Side-chain replacements in a minibinder for an archaeal discoidin domain-containing protein

The starting design is an 80-residue helical minibinder that sits against a discoidin domain-containing protein from Archaea, using its second, third and fourth helices and its tail. All structures and binding effects described here are computed, and none has been measured.

Target sequence: MNKNYLFMAALLLVLSSCTFAGNGGGPELPEEMHLWAVSAEASDSYGGAFGGNRDDQSAFAATGESDVAECGDNPRAWVISQEDDGLHWIELTYDKFVYVSGIKVAESFSPGAVVKIELKNGSDYFTMWEGKYTTKTCPYVLERKYSAMEGNITLNMTPFNTDTVRITLDTDVPGWNEIDVVQLSGYAQKWYLFNSTLVIEE

Starting design: MDEVDRLADEFERIFYALLAEDDDDDDDRIYRAFLRAQVALGKQMAGYTKAERRDIYRYIARRLGLDDELDERYARSHRR

In silico complex, binder last:
């Protein structure tokens, strides 16, 4: 189910390039939003709080758009205060609530440490992904997309909206595990296609 | 009617409310309240760039007299 968005996008591109005569079921799809965090908090950070003179490598460093282009130790990425310290988390807050279609975690140093991606749902956390991966690439972008089936209907977004993402690292992955940014993607409204007809819920 | 000073006033209210709720009197008490106030204010900061948000929080810390406390916390966490 990881390719549903790409399949739908390819289908829409075909429909979008044709006249609408003879294709009564090809409406324009809702636009996917791509958001960067406006604030963050972490279980630990090498840097201090926002304010004062030091925000290098703090949770704040993972907010905003990407500003670390190359692999390596960088003051503009979040990292914990010591190497190899077990499980740690960063929690990012965004300026809009979205029904989540995807998450991209940009790992800028010693990638391979992300083990869980959670979405806040009220007072609970929904686990969007949990696992392990290996990579020889640095920087590395870990991408996870949401897809589910409800009967014969594919849903490409979560059934709840959220503005908060929690990323858990296993910092026992050797080296300094650094996070540049976390992009949240999703929709303002739930939608699906039923027999090529766009249905927008609520 | 300085927008930054309005944000600083709101931050201050949140910060002291968070301090009042926190019963732990440890080395990180000020740090926790400051960080959590940043999270609570975050959406009001969405119209600013990252660099602007950084400068506003630095101004707020200075206005509240917290620079020394936050710098000391940073120094304790710094290992490189």
């Amino acid at each position: 189910m990881n390719k549903n968005y790409l399949f739908m996008a390819a289908l829409l591109l075909v429909l979008s390039s044709c006249t609408f005569a003879g294709n009564g079921g090809g409406p324009e799809l809702p636009e996917e939003m791509h958001l960067w965090a406006v604030s963050a908090e972490a279980s630990d950070s090498y840097g201090g709080a926002f304010g004062g003179n030091r925000d290098d490598q703090s949770a704040f460093a993972a907010t905003g758009e990407s500003d670390v282009a190359e692999c390596g130790d960088n003051p503009r990425a979040w990292v914990i205060s010591q190497e190899d310290d077990g499980l740690h988390w960063i929690e990012l807050t965004y300026d809009k609530f979205v029904y989540v279609s995807g998450i991209k975690v940009a790992e800028s140093f010693s990638p391979g440490a992300v083990v869980k991606i959670e979405l806040k749902n009220g007072s609970d956390y929904f686990t969007m992904w949990e696992g392990k991966y290996t990579t020889k690439t640095c920087p590395y972008v870990l991408e996870r997309k949401y897809s589910a089936m409800e009967g014969n209907i594919t849903l490409n977004m979560t059934p709840f909206n959220t503005d908060t993402v929690r990323i858990t690292l296993d910092t026992d992955v050797p080296g300094w595990n650094e996070i540049d940014v976390v992009q949240l993607s999703g929709y303002a409204q739930k939608w699906y296609l039923f027999n090529s007809t766009l249905v927008i819920e609520e | 009617m300085d927008e930054v000073d309005r944000l600083a006033d709101e931050f201050e209210r949140i910060f002291y409310a968070l301090l009042a709720e926190d019963d732990d009197d440890d080395d990180d008490r000020i740090y926790r309240a400051f960080l959590r106030a940043q999270v609570a204010l975050g959406k009001q900061m969405a119209g600013y760039t990252k660099a602007e948000r950084r400068d506003i929080y630095r101004y707020i810390a200075r206005r509240l007299g917290l620079d020394d406390e936050l710098d000391e916390r940073y120094a304790r966490s710094h290992r490189r």

On the binder's second helix, Y31, F34 and Q38 cover the target's loop from G48 to F50, while K43 forms a salt bridge with target D163. The third helix sets K50, R53 and R54 around target F60, and the binder's far end meets target Y46. Each variant is made from the running best, initially this design, and compared with it.

Q: What happens with K to N at position 50 and R to I at position 80?

A: The pair is predicted to be severely damaging, and no reliable pose emerges. Binder K50 lay against target F60, hydrogen-bonded to the backbone of A61 and T63, and paired with D67. Binder R80 paired with target D73 and E178. Both new side chains are shorter and uncharged, so lost reach and charge may contribute.

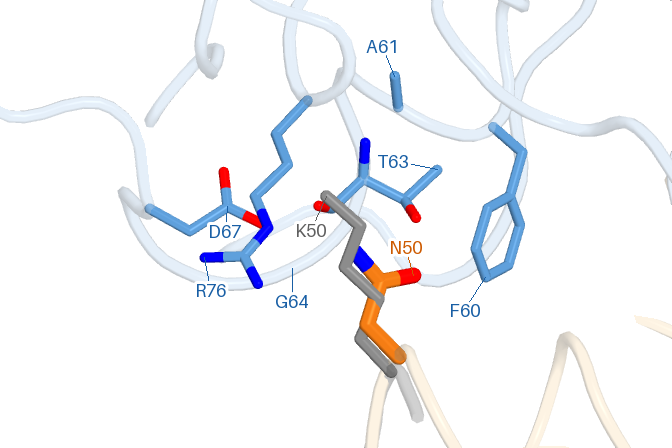
K to N at position 50, laid onto the earlier pose near target F60, A61, T63 and D67, with the old side chain gray, the new one orange and target residues blue. In every panel, a dashed line is a polar contact in that particular model; the discussion ignores those that don't recur across predictions.

Q: How does the design fare with K to H at position 43 and L to N at position 70?

A: This variant is predicted to be damaging. Binder H43 hydrogen-bonds to target D163 and the backbone of Y94 and D95, but the salt bridge disappears. Binder N70 gives up leucine's faint contact with target A49 and F50. Hydrogen bonds from a mostly neutral histidine may be a poor substitute for a charge pair.

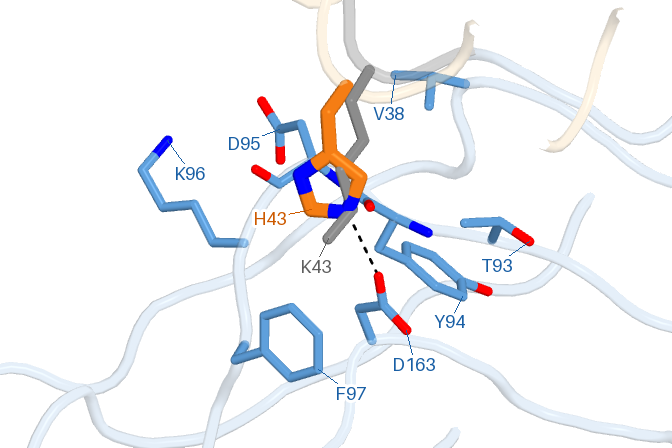
K to H at position 43, with target Y94, D95, F97 and D163.

Q: What follows from K to A at position 43 and R to E at position 54?

A: Heavy damage is predicted, with no dependable pose. Alanine cannot reproduce binder K43's salt bridge to target D163. Binder R54 rested on target F60 and paired with D55, so glutamate there could turn attraction into repulsion.

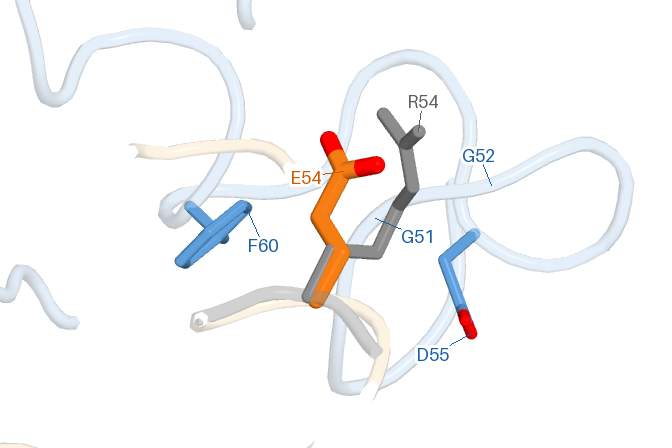
R to E at position 54, with target D55 and F60.

Q: What about K to E at position 43 and A to V at position 46?

A: Together they are predicted to be damaging, and the binder shifts. Binder E43 loses target D163 and only grazes D95 and K96, while V46 keeps little of alanine's contact with D95. An acid plausibly suits this aspartate-bearing patch poorly, though the bulkier valine could also be responsible.

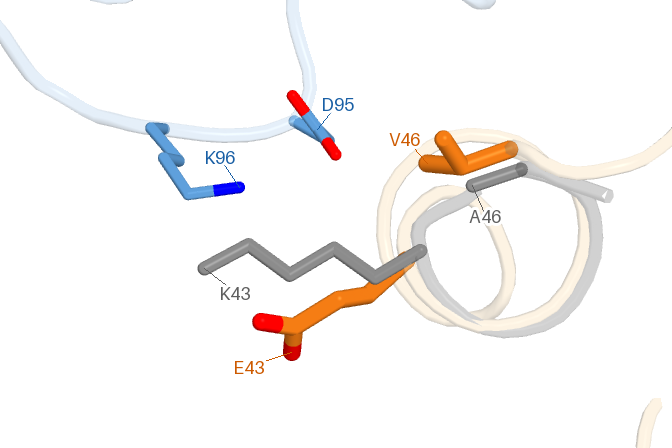
K to E at position 43 and A to V at position 46, with target D95 and K96 and the old binder laid onto the new pose.

Q: What comes of G to A at position 42 and H to F at position 78?

A: The combination is predicted to be strongly damaging, leaving the pose uncertain. Binder G42 skimmed target V38 and S39, and binder H78 leaned on target Y46. An added methyl group might crowd the first site, but these contacts do not clearly explain so large a loss.

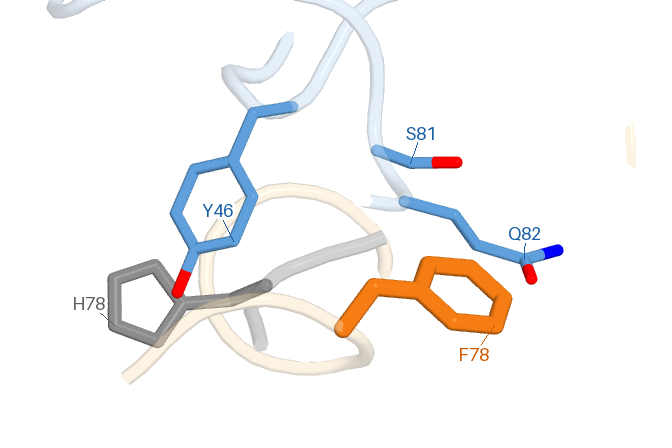
H to F at position 78, with target Y46, S81 and Q82.

Q: How do R to Q at position 36 and K to F at position 50 compare?

A: They are predicted to be very damaging, and the binder cannot be placed reliably. Binder R36 only brushed target E41, which makes position 50 the likelier cause. Phenylalanine has no side-chain donor for the target's A61 and T63 backbone, and no charge for its D67.

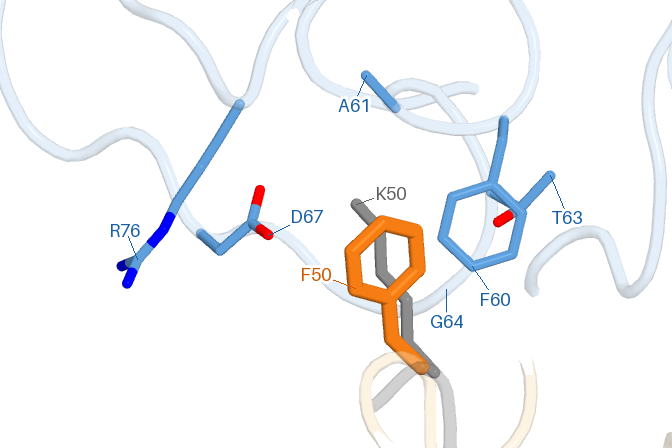
K to F at position 50, laid onto the earlier pose near target F60, A61, T63 and D67.

Q: What is the effect of F to W at position 34 and R to F at position 53?

A: The prediction is again severely damaging, without a trustworthy pose. Binder F34 sat against target F50, where a larger ring may not fit. Binder R53 combined contact with target F60 and a hydrogen bond to T63, a bond that phenylalanine's side chain cannot make.

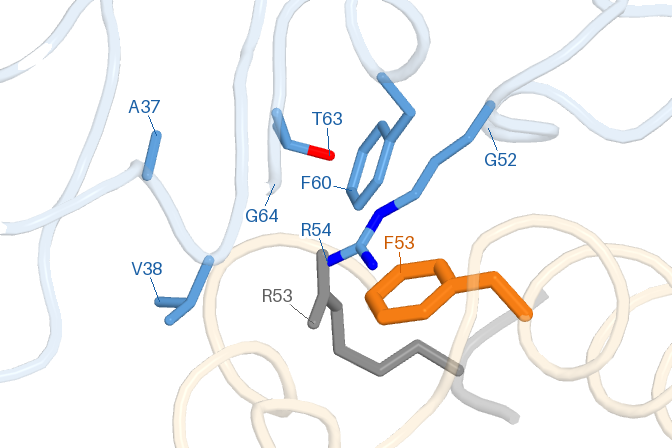
R to F at position 53, with target V38, F60 and T63.

Q: And K to R at position 50 with L to F at position 70?

A: This pair is predicted to be highly damaging, and no clear pose forms. Arginine keeps the charge, but its broad tip may not fit where binder K50 met the target backbone. Alternatively, phenylalanine may be too large where binder L70 lightly touched target A49 and F50.

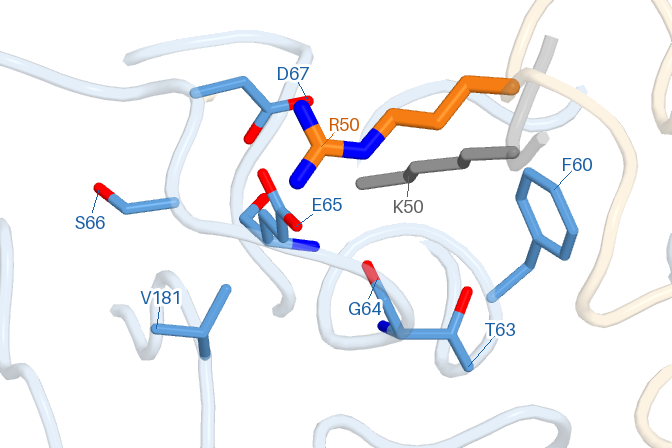
K to R at position 50, laid onto the earlier pose near target F60, T63 and D67.

Q: What results from R to K at position 36 and R to E at position 58?

A: The variant is predicted to be advantageous and becomes the running best, carrying both replacements forward. Binder K36, like the arginine, just reaches target E41. Position 58 trades contact with target G51 and a salt bridge to D55 for contact with F50, and binder K43 adds contact with target D95. That salt bridge appears dispensable, although the contacts do not settle which replacement helps.

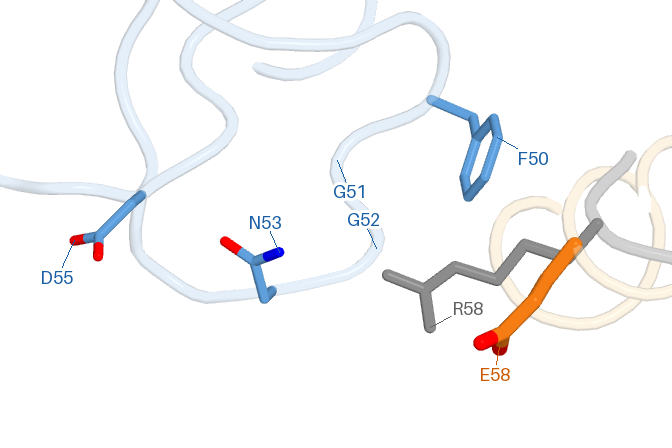
R to E at position 58, with target F50, G51 and D55.

Q: What happens with K to Y at position 43 and K to Y at position 50?

A: These replacements are predicted to be severely damaging, with no credible pose. The binder's lysines paired with target D163 and D67, respectively. Tyrosine can donate a hydrogen bond, but its rigid, neutral ring probably cannot stand in for a flexible, charged chain.

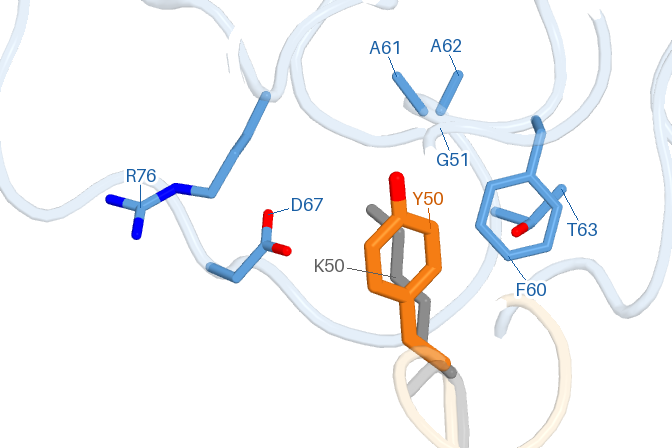
K to Y at position 50, laid onto the earlier pose near target F60, A61, T63 and D67.

Q: How does the design respond to K to S at position 43 and H to Q at position 78?

A: A strongly damaging effect is predicted, and the placement is unresolved. In the running best, binder H78 is only loosely near target Y46 and S81, whereas K43 engages D95 and D163. Suspicion therefore falls mainly on the short, uncharged serine.

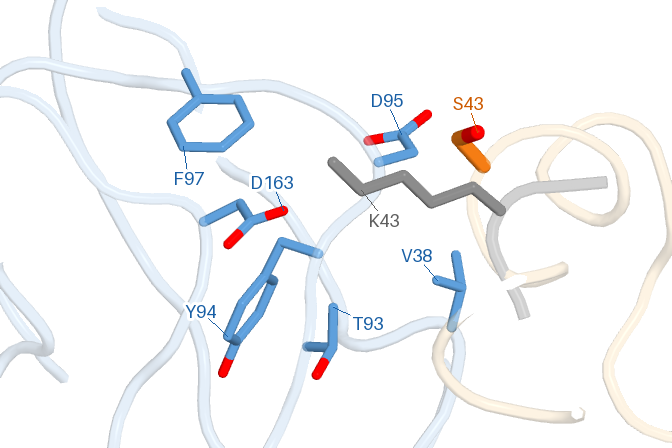
K to S at position 43, with target D95, F97 and D163.

Q: What about R to Q at position 53 and L to A at position 70?

A: The two are predicted to be damaging. Binder Q53 stays against target F60 but loses the hydrogen bond to T63, perhaps for lack of reach. Position 70 moves from target A49 to F50 and R54. Binder K50 also loses its salt bridge to target D67, so the cost may be spread across the interface.

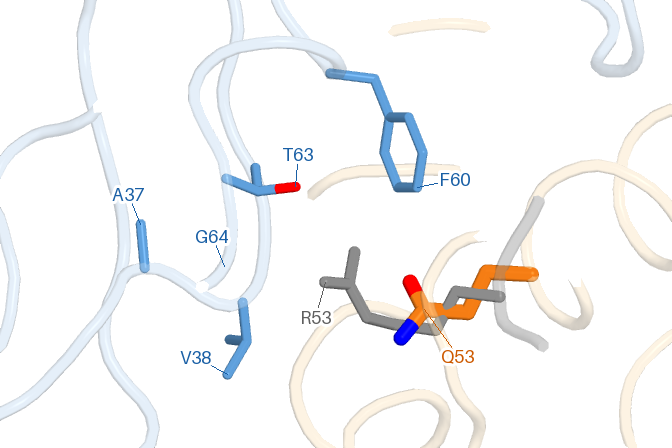
R to Q at position 53, with target V38, F60 and T63.

Q: What follows from Y to H at position 31 and K to N at position 43?

A: Predicted binding suffers severe damage. Binder H31 gains a hydrogen bond to the backbone of target G48 but leaves A49. Binder N43 loses target D163 and merely skirts V38, Y94 and D95. Binder Y57 and L70 also release target F50 and A49, suggesting that a looser grip on this loop compounds the missing salt bridge.

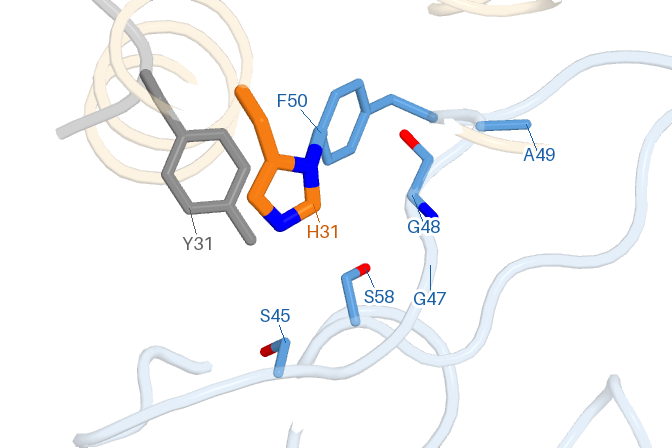
Y to H at position 31, with target G48, A49 and F50.

Q: How do K to Q at position 50 and R to H at position 80 fare?

A: This variant is predicted to be damaging. Binder Q50 preserves contact with target F60 and the hydrogen bonds to A61 and T63, but loses the D67 salt bridge. Binder K43 also sits less closely against target D95 and D163. Position 80 has no stable target contact before or after, which points toward the lysine at 50 being useful beyond its hydrogen bonds.

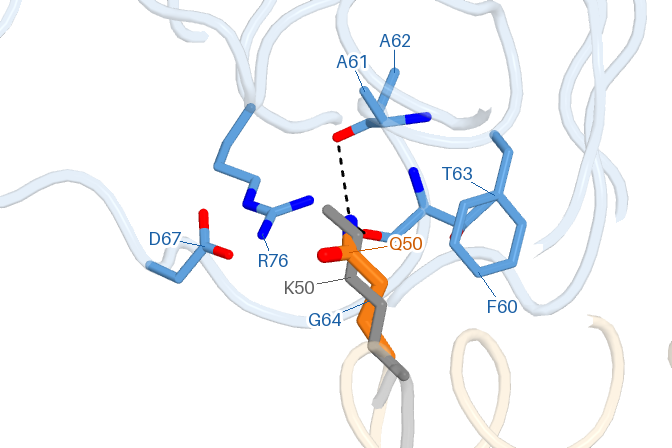
K to Q at position 50, with target F60, A61, T63 and D67.

Q: What comes of L to E at position 35 and S to V at position 77?

A: The pair is predicted to be advantageous, and both enter the running best. Binder E35 leaves target A49 and hydrogen-bonds to the backbone of A42, despite lying close to the similarly charged E41. Binder V77 settles against target Y46, which serine only grazed. The new hydrogen bond and the nonpolar contact may together outweigh the repulsion, but neither replacement is tested alone.

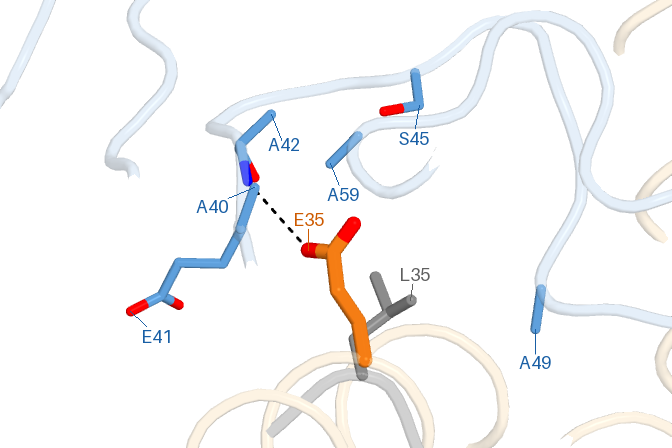
L to E at position 35, with target E41, A42 and A49.

This variant is the best overall and is predicted to be far better than the starting design. It carries E35, K36, E58 and V77, and its modelled interface is a confident one.

Final design: MDEVDRLADEFERIFYALLAEDDDDDDDRIYRAFEKAQVALGKQMAGYTKAERRDIYEYIARRLGLDDELDERYARVHRR

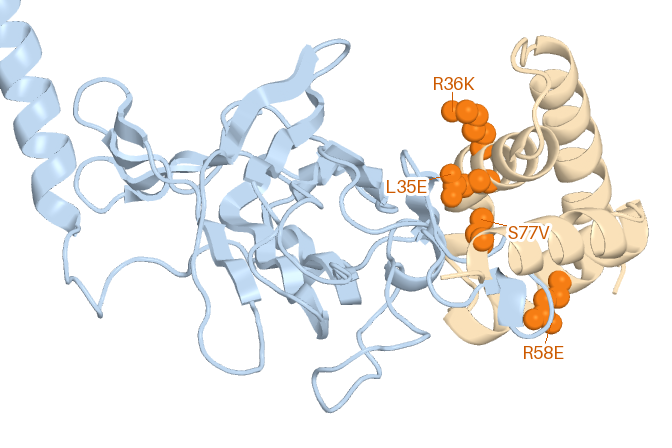
The whole final complex, with the target pale blue, the binder pale orange and side chains that differ from the start as orange spheres.

Since every variant pairs replacements, lessons about single positions remain inferences. The predictions favor lysine at binder position 43, facing target D163, and at position 50, reaching past target F60 to the backbone of A61 and T63. They favor arginine at binder positions 53 and 54, for target T63 and D55, with both also resting on F60. Binder Y31 and F34 supply aromatic cover for the target's G48 to F50 loop, while L70 lies against target R54 and H78 against Y46.

The predictions also favor glutamate at binder position 35 together with valine at 77, and lysine at 36 together with glutamate at 58. In the final model, binder K36 pairs with target E41, and binder D67 and D71 pair with target R54. The main things to avoid are shortening, neutralizing or reversing the basic side chains at binder positions 43, 50, 53 and 54, or replacing them with aromatic rings. Even arginine at position 50 cannot be assumed to do lysine's job.